Scientist: The starting design is a 65-residue minibinder against the tRNA threonylcarbamoyladenosine biosynthesis protein TsaE, from a Candidatus Saccharibacteria bacterium.

The target sequence is: MWQIESSSSDATYAIGERFGNLCRGGEVFVLSSDLGGGKTTFTKGLAAGAGCKDIVGSPSFTINRIYPCTNNRTLYHFDFYRLGDAGIVGQELKEALEEPGSIVVIEWADIVKDLLPKRSINIVFERIADNENARQLSIEYPEGMSYLITRTKK

The binder starts as: QKKRSEREREYREAKKEAREKLRRLREAGEEEKAEKLLMLISELQYYFYLGDEEEFQKVKRKILN

How does it sit?

Colleague: All structures and binding effects here are computed, with no experimental measurements behind them. Binder helix 1 faces the target's helical stretch from I88 to E95 and reaches on to E99 and T74. Helix 2 crosses target loops and strands between K53 and P68, and also meets I88 and E92. The residues we discuss up to position 50 are the binder's, and higher numbers are the target's.

Scientist: Take the mutant R19→K/Y49→R. R19 hydrogen-bonds to Y76 and the E95 backbone and pairs with E99, while Y49 lies against I88 and bonds to E92. What happens?

Colleague: The pair is predicted to diminish binding. K19 keeps only the E99 salt bridge, and R49 touches I63 instead of the target helix. Lost hydrogen bonds at either position could be responsible. The starting design stays as the template, our best so far.

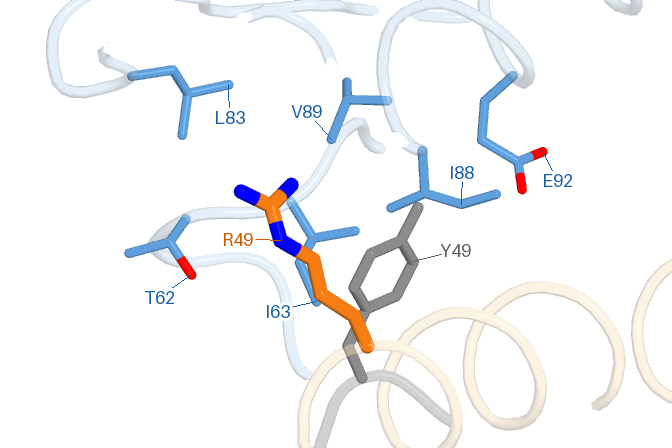
Y49→R near target I63, I88 and E92, with the old side chain gray, the new one orange and target residues blue. Dashes in these pictures mark polar contacts in a single prediction; the description keeps to bonds found in a majority of the models.

Scientist: What about R19→Y alone, at that same spot by Y76, E95 and E99?

Colleague: That is predicted to diminish binding greatly, and no reliable pose emerges. A neutral ring probably cannot replace arginine's charge and hydrogen bonding among those glutamates.

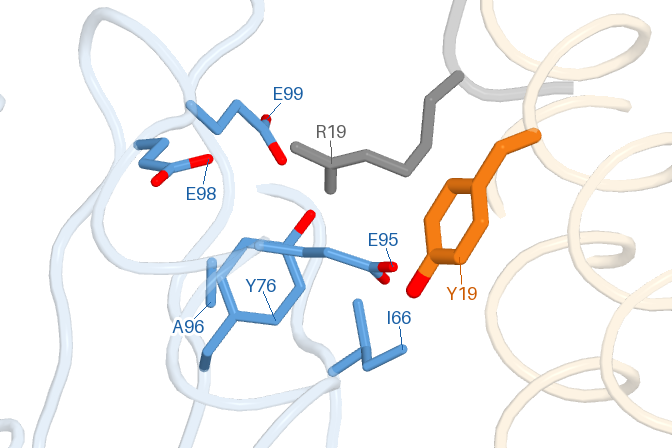
R19→Y with target Y76, E95 and E99.

Scientist: And R26→F/Y49→F? R26 bonds to N72, R73 and T74 and pairs with E99, and Y49 has its bond to E92.

Colleague: Predicted binding diminishes sharply, and the binder's placement becomes uncertain. Both swaps remove hydrogen-bonding groups, which may matter, but their effects can't be separated.

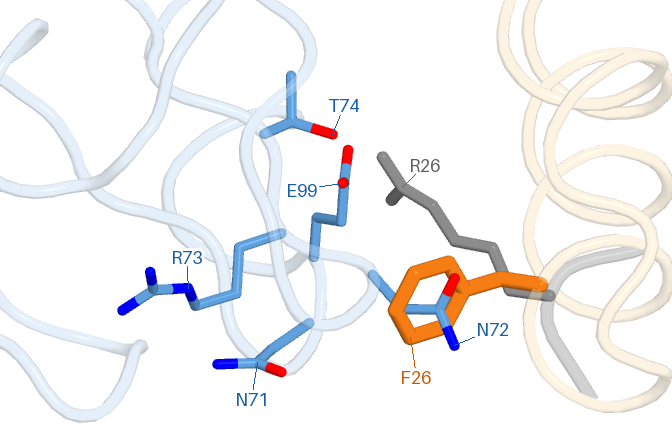
R26→F laid onto the earlier design's pose, near target N72, T74 and E99.

Scientist: In K15→F/S42→M, the lysine forms salt bridges with E92 and E95, and the serine hydrogen-bonds to S58. How does that fare?

Colleague: It is predicted to diminish binding severely. There is no trustworthy pose to inspect, though two greasy side chains plausibly leave polar partners unsatisfied.

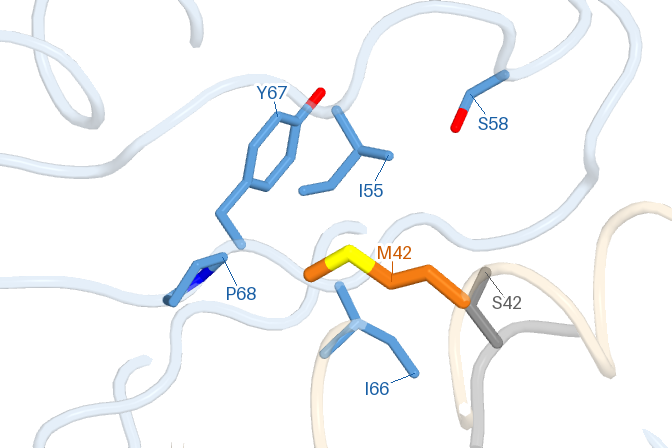
S42→M near target I55, S58 and I66.

Scientist: What does R12→F do? That arginine rests against Q91.

Colleague: This swap is predicted to boost binding. F12 lies across I88, Q91, E92 and E95. The arginine made no salt bridge, and the ring seems to cover more of the helix, including the carbon portions of its polar side chains. F12 joins the template.

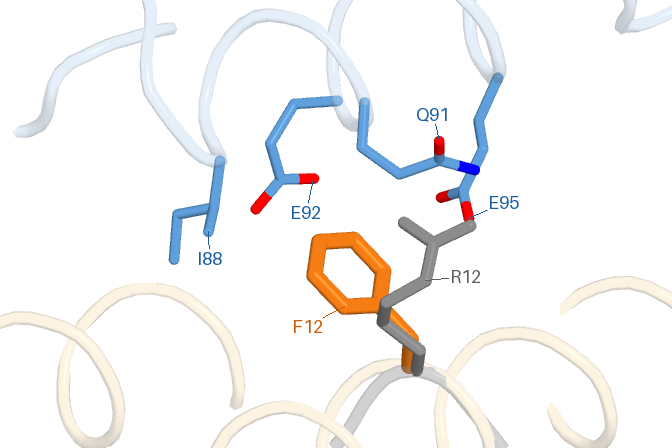
R12→F with target I88, Q91, E92 and E95.

Scientist: On helix 2, consider S42→Q/Y46→N. S42 bonds to S58, and Y46 leans on P59 and F61.

Colleague: Together they are predicted to boost binding. Q42 nestles against I66 and hydrogen-bonds to its backbone, while N46 only grazes S58 and T62. Binder Q45 also gains a bond to the N64 backbone. Better pairing with the target's main chain may explain it, though neither swap can be credited alone. Both are carried forward.

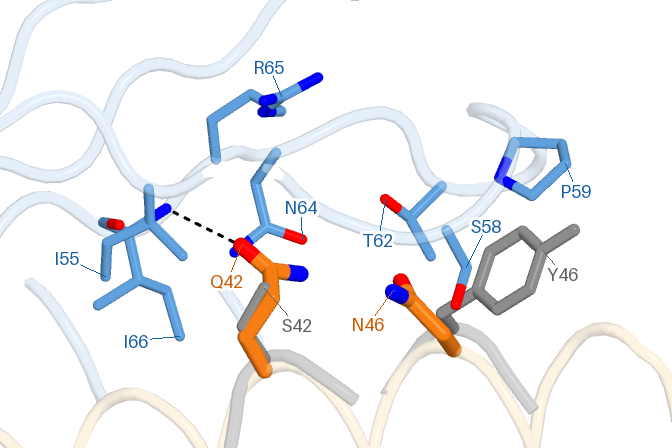
S42→Q/Y46→N near target S58, P59, N64 and I66.

Scientist: And E8→I, where the glutamate touches I88?

Colleague: Predicted binding is essentially unchanged. I8 also touches I88, while Y49 loses contact with V89. A greasier side chain apparently adds little here, so the template keeps E8.

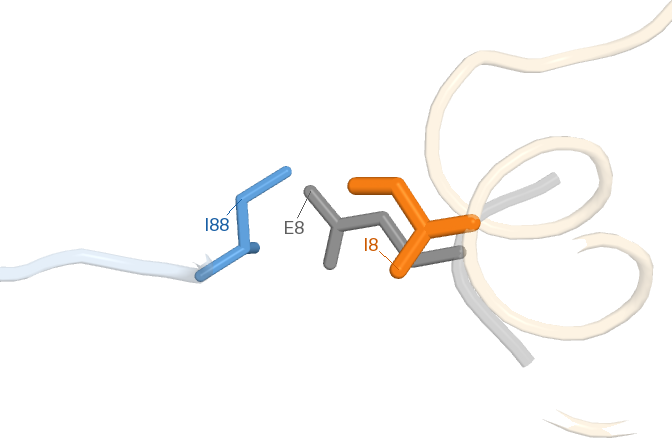
E8→I beside target I88.

Scientist: How about K15→N/Y49→F? K15 pairs with E92 and E95, and Y49 contacts I88, V89 and E92.

Colleague: Binding is predicted to diminish a great deal. N15 manages a hydrogen bond to E95 but no salt bridge, and F49 sits by F61 and I63 instead. Both lose E92, as does F12, which suggests a looser hold on that helix.

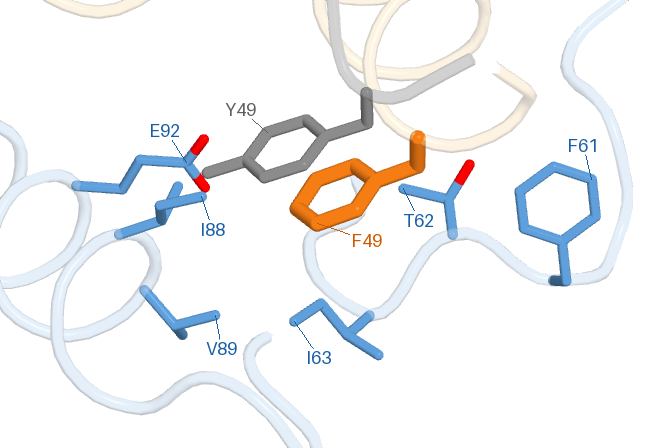
Y49→F with target F61, I63, I88 and E92.

Scientist: Then there is R26→W/E31→T. R26 has its network with N72, R73, T74 and E99, whereas E31 just brushes N72.

Colleague: The mutant is predicted to diminish binding strongly. W26 retains only N72, and T31 has no consistent partner. I suspect the lost arginine network, although the second swap clouds that.

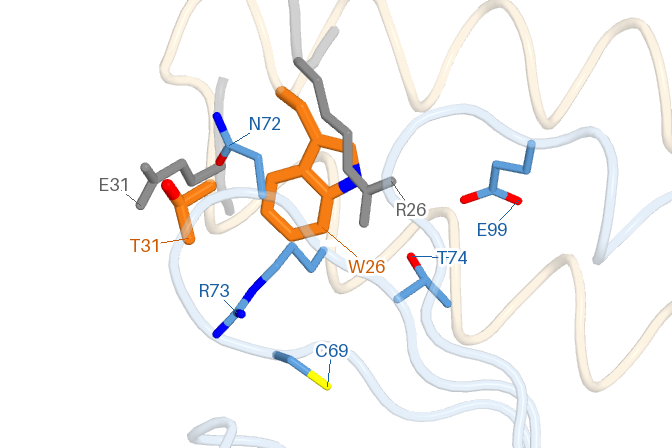
R26→W/E31→T near target N72, R73, T74 and E99.

Scientist: What if the only swap is K15→E, where the lysine bridges E92 and E95?

Colleague: That alone is predicted to diminish binding drastically. E15 scarcely reaches E92, and F12 loses both glutamates. Repulsion between like charges is the likely cause, and a need for positive charge here would fit the earlier mutants with F15 and N15 too.

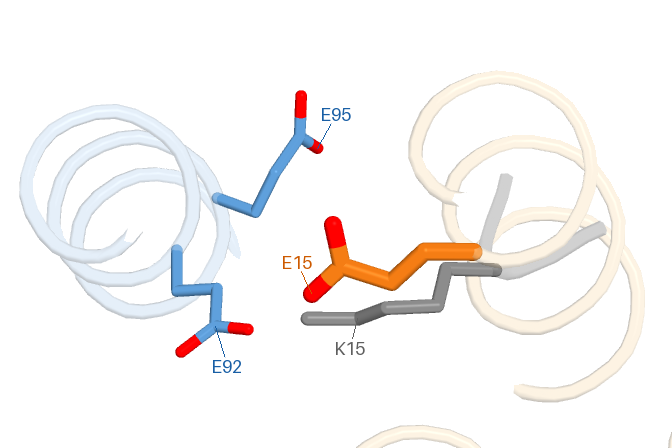
K15→E with target E92 and E95.

Scientist: In L22→G/E31→T, the old residues only skim the target, L22 at E99 and E31 at N72. What is the result?

Colleague: A large effect: the pair is predicted to diminish binding. G22 has no lasting contact, T31 still skims N72, and R26 loses its bond to the R73 backbone. Those small changes hardly explain it. Glycine may destabilize helix 1, but that is an inference.

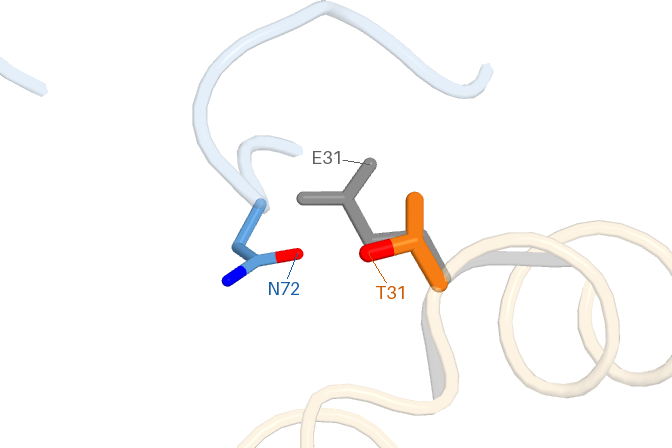
E31→T beside target N72.

Scientist: And L22→Y/E35→K? L22 is on the fringe of E99, while E35 pairs with K53 and rests against P68.

Colleague: These swaps are predicted to diminish binding substantially. Y22 lightly touches P68 and T74, K35 pairs with D54 instead, and R26 loses T74 and E99. The larger ring or the reversed charge may be disturbing this end of the interface.

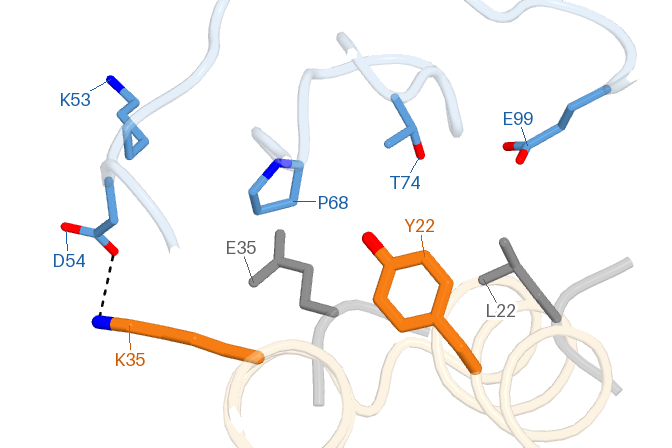
L22→Y/E35→K with target K53, D54, P68, T74 and E99.

Scientist: What about K15→G/R19→N? In this template K15 pairs with E92 and E95, and R19 pairs with E95.

Colleague: Predicted binding diminishes steeply, and the complex has no dependable arrangement. Removing both positive charges probably leaves the acidic patch without a complement.

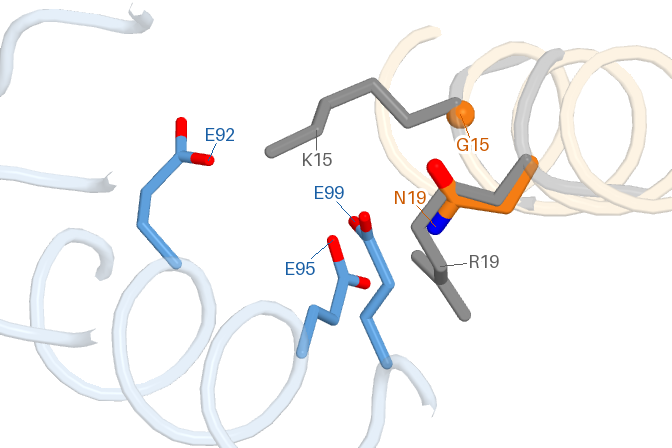
K15→G/R19→N laid onto the earlier design's pose, near target E92, E95 and E99.

Scientist: Suppose we take F12→M/K15→E, changing the ring that spans I88 to E95 and the lysine beside E92 and E95.

Colleague: That combination is predicted to diminish binding heavily. M12 contacts only Q91, and E15 makes just glancing contact with the glutamates. K15→E has a large effect by itself, so this says little about methionine.

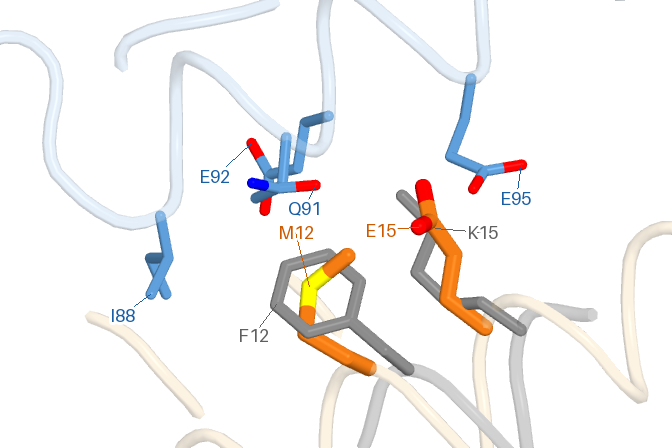
F12→M/K15→E with target I88, Q91, E92 and E95.

Scientist: How does Q42→T/Q45→Y do? Q42 bonds to the I66 backbone, and Q45 bonds to N64.

Colleague: It is predicted to diminish binding by a wide margin, with no convincing pose. Threonine may be too short to reach the strand, or tyrosine too bulky beside N64.

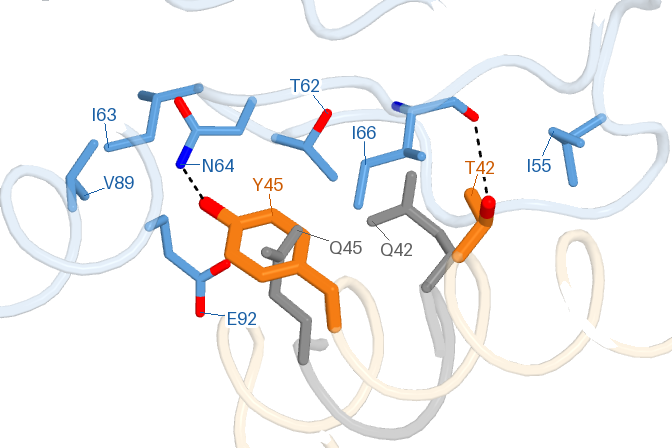
Q42→T/Q45→Y near target I55, N64, I66 and E92.

Scientist: Consider E35→D/L37→I. E35 meets K53 and P68, and L37 has no regular contact with the target.

Colleague: The two are predicted to boost binding, and they enter the template. D35 keeps the K53 salt bridge and the P68 contact, and I37 stays off the interface. Elsewhere, Q42 takes over the N64 backbone bond from Q45, which gains E92, and R19 trades its E95 salt bridge for a backbone bond. A subtle repositioning may help, but the contacts give no clear explanation.

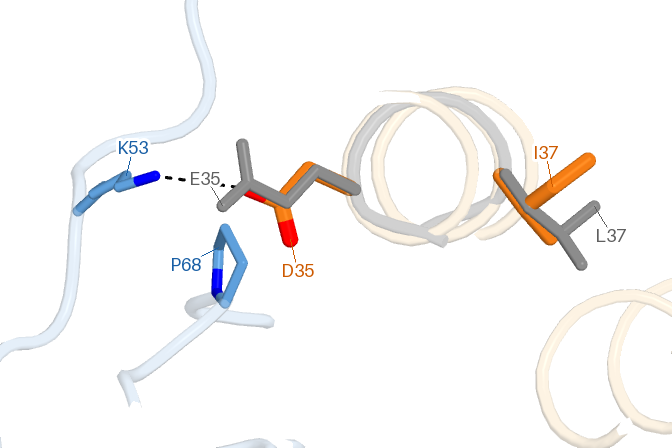
E35→D/L37→I near target K53 and P68.

Scientist: What happens with R26→N by itself, given the arginine's ties to N72, R73, T74 and E99?

Colleague: Binding is predicted to diminish markedly. N26 merely rests against N72, while L38 loses I66 and Q45 loses E92. Polarity alone seems insufficient. Arginine's reach, charge and hydrogen bonding together probably matter, consistent with the two aromatic replacements.

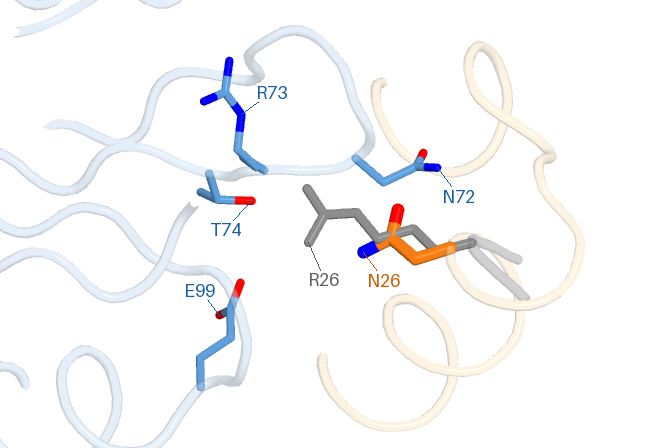
R26→N with target N72, R73, T74 and E99.

Scientist: And K2→L, in the binder's opening loop, where the lysine has no stable target contact?

Colleague: No real change in binding is predicted. L2 makes no persistent contact either, presumably being too far away, although L50 now touches F61. The template keeps K2.

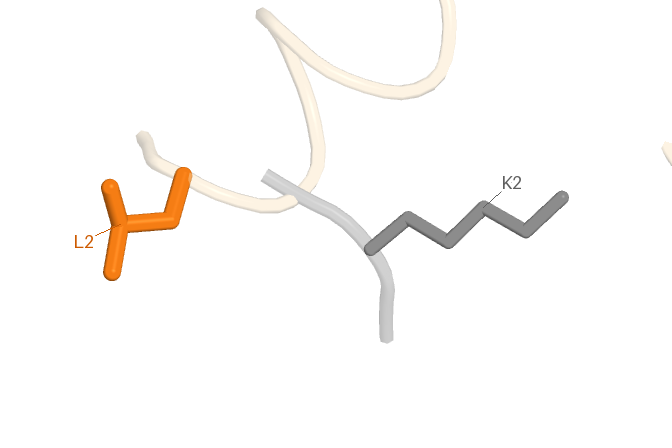
K2→L, with the old binder laid onto the new pose and no target residue close enough to draw.

Scientist: What of L38→F/Y49→L? L38 sits against I66, P68 and T74. Y49 contacts I63, I88 and V89 and hydrogen-bonds to E92.

Colleague: This mutant is predicted to diminish binding considerably, and its pose is unresolved. Phenylalanine might crowd the strand surface, while leucine cannot supply tyrosine's hydrogen bond. Either could be responsible.

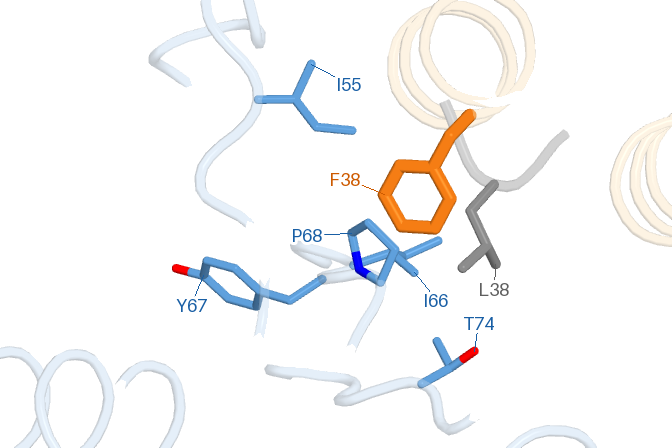
L38→F near target I66, P68 and T74.

Scientist: So which design comes out best?

Colleague: The template carrying R12→F/E35→D/L37→I/S42→Q/Y46→N. Together these swaps are predicted to boost binding greatly over the start, and the interface is modelled with confidence.

Its sequence is: QKKRSEREREYFEAKKEAREKLRRLREAGEEEKADKILMLIQELQNYFYLGDEEEFQKVKRKILN

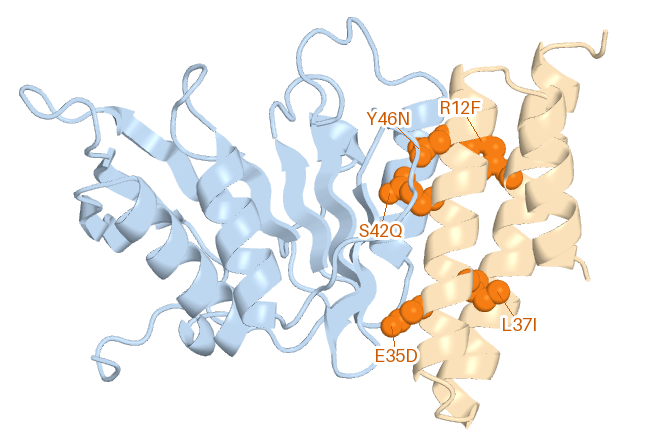
The final complex, with the target pale blue, the binder pale orange and side chains that differ from the start as orange spheres.

Scientist: What does this target want from a binder?

Colleague: On helix 1, the predictions favor positive side chains facing the target's glutamates: K15 at E92 and E95, R19 at E95, E99 and Y76, and R26 linking E99 with N72, R73 and T74. They also favor an aromatic ring at 12, lying across the helix from I88 to E95. Single swaps support all four positions.

On helix 2, the evidence comes from paired swaps and is less specific. The predictions favor an acid at 35 facing K53, leucine at 38 against I66 and P68, and glutamines at 42 and 45 bonding to N64 and the I66 backbone. Tyrosine at 49 appears to suit its site by covering I63, I88 and V89 while bonding to E92.

The predictions argue against an acid at 15 and against trading the arginines at 19 and 26 for neutral rings or short side chains. More tentatively, they discourage replacing L22 or Y49. Extra hydrophobicity at 2 or 8 brings no predicted gain.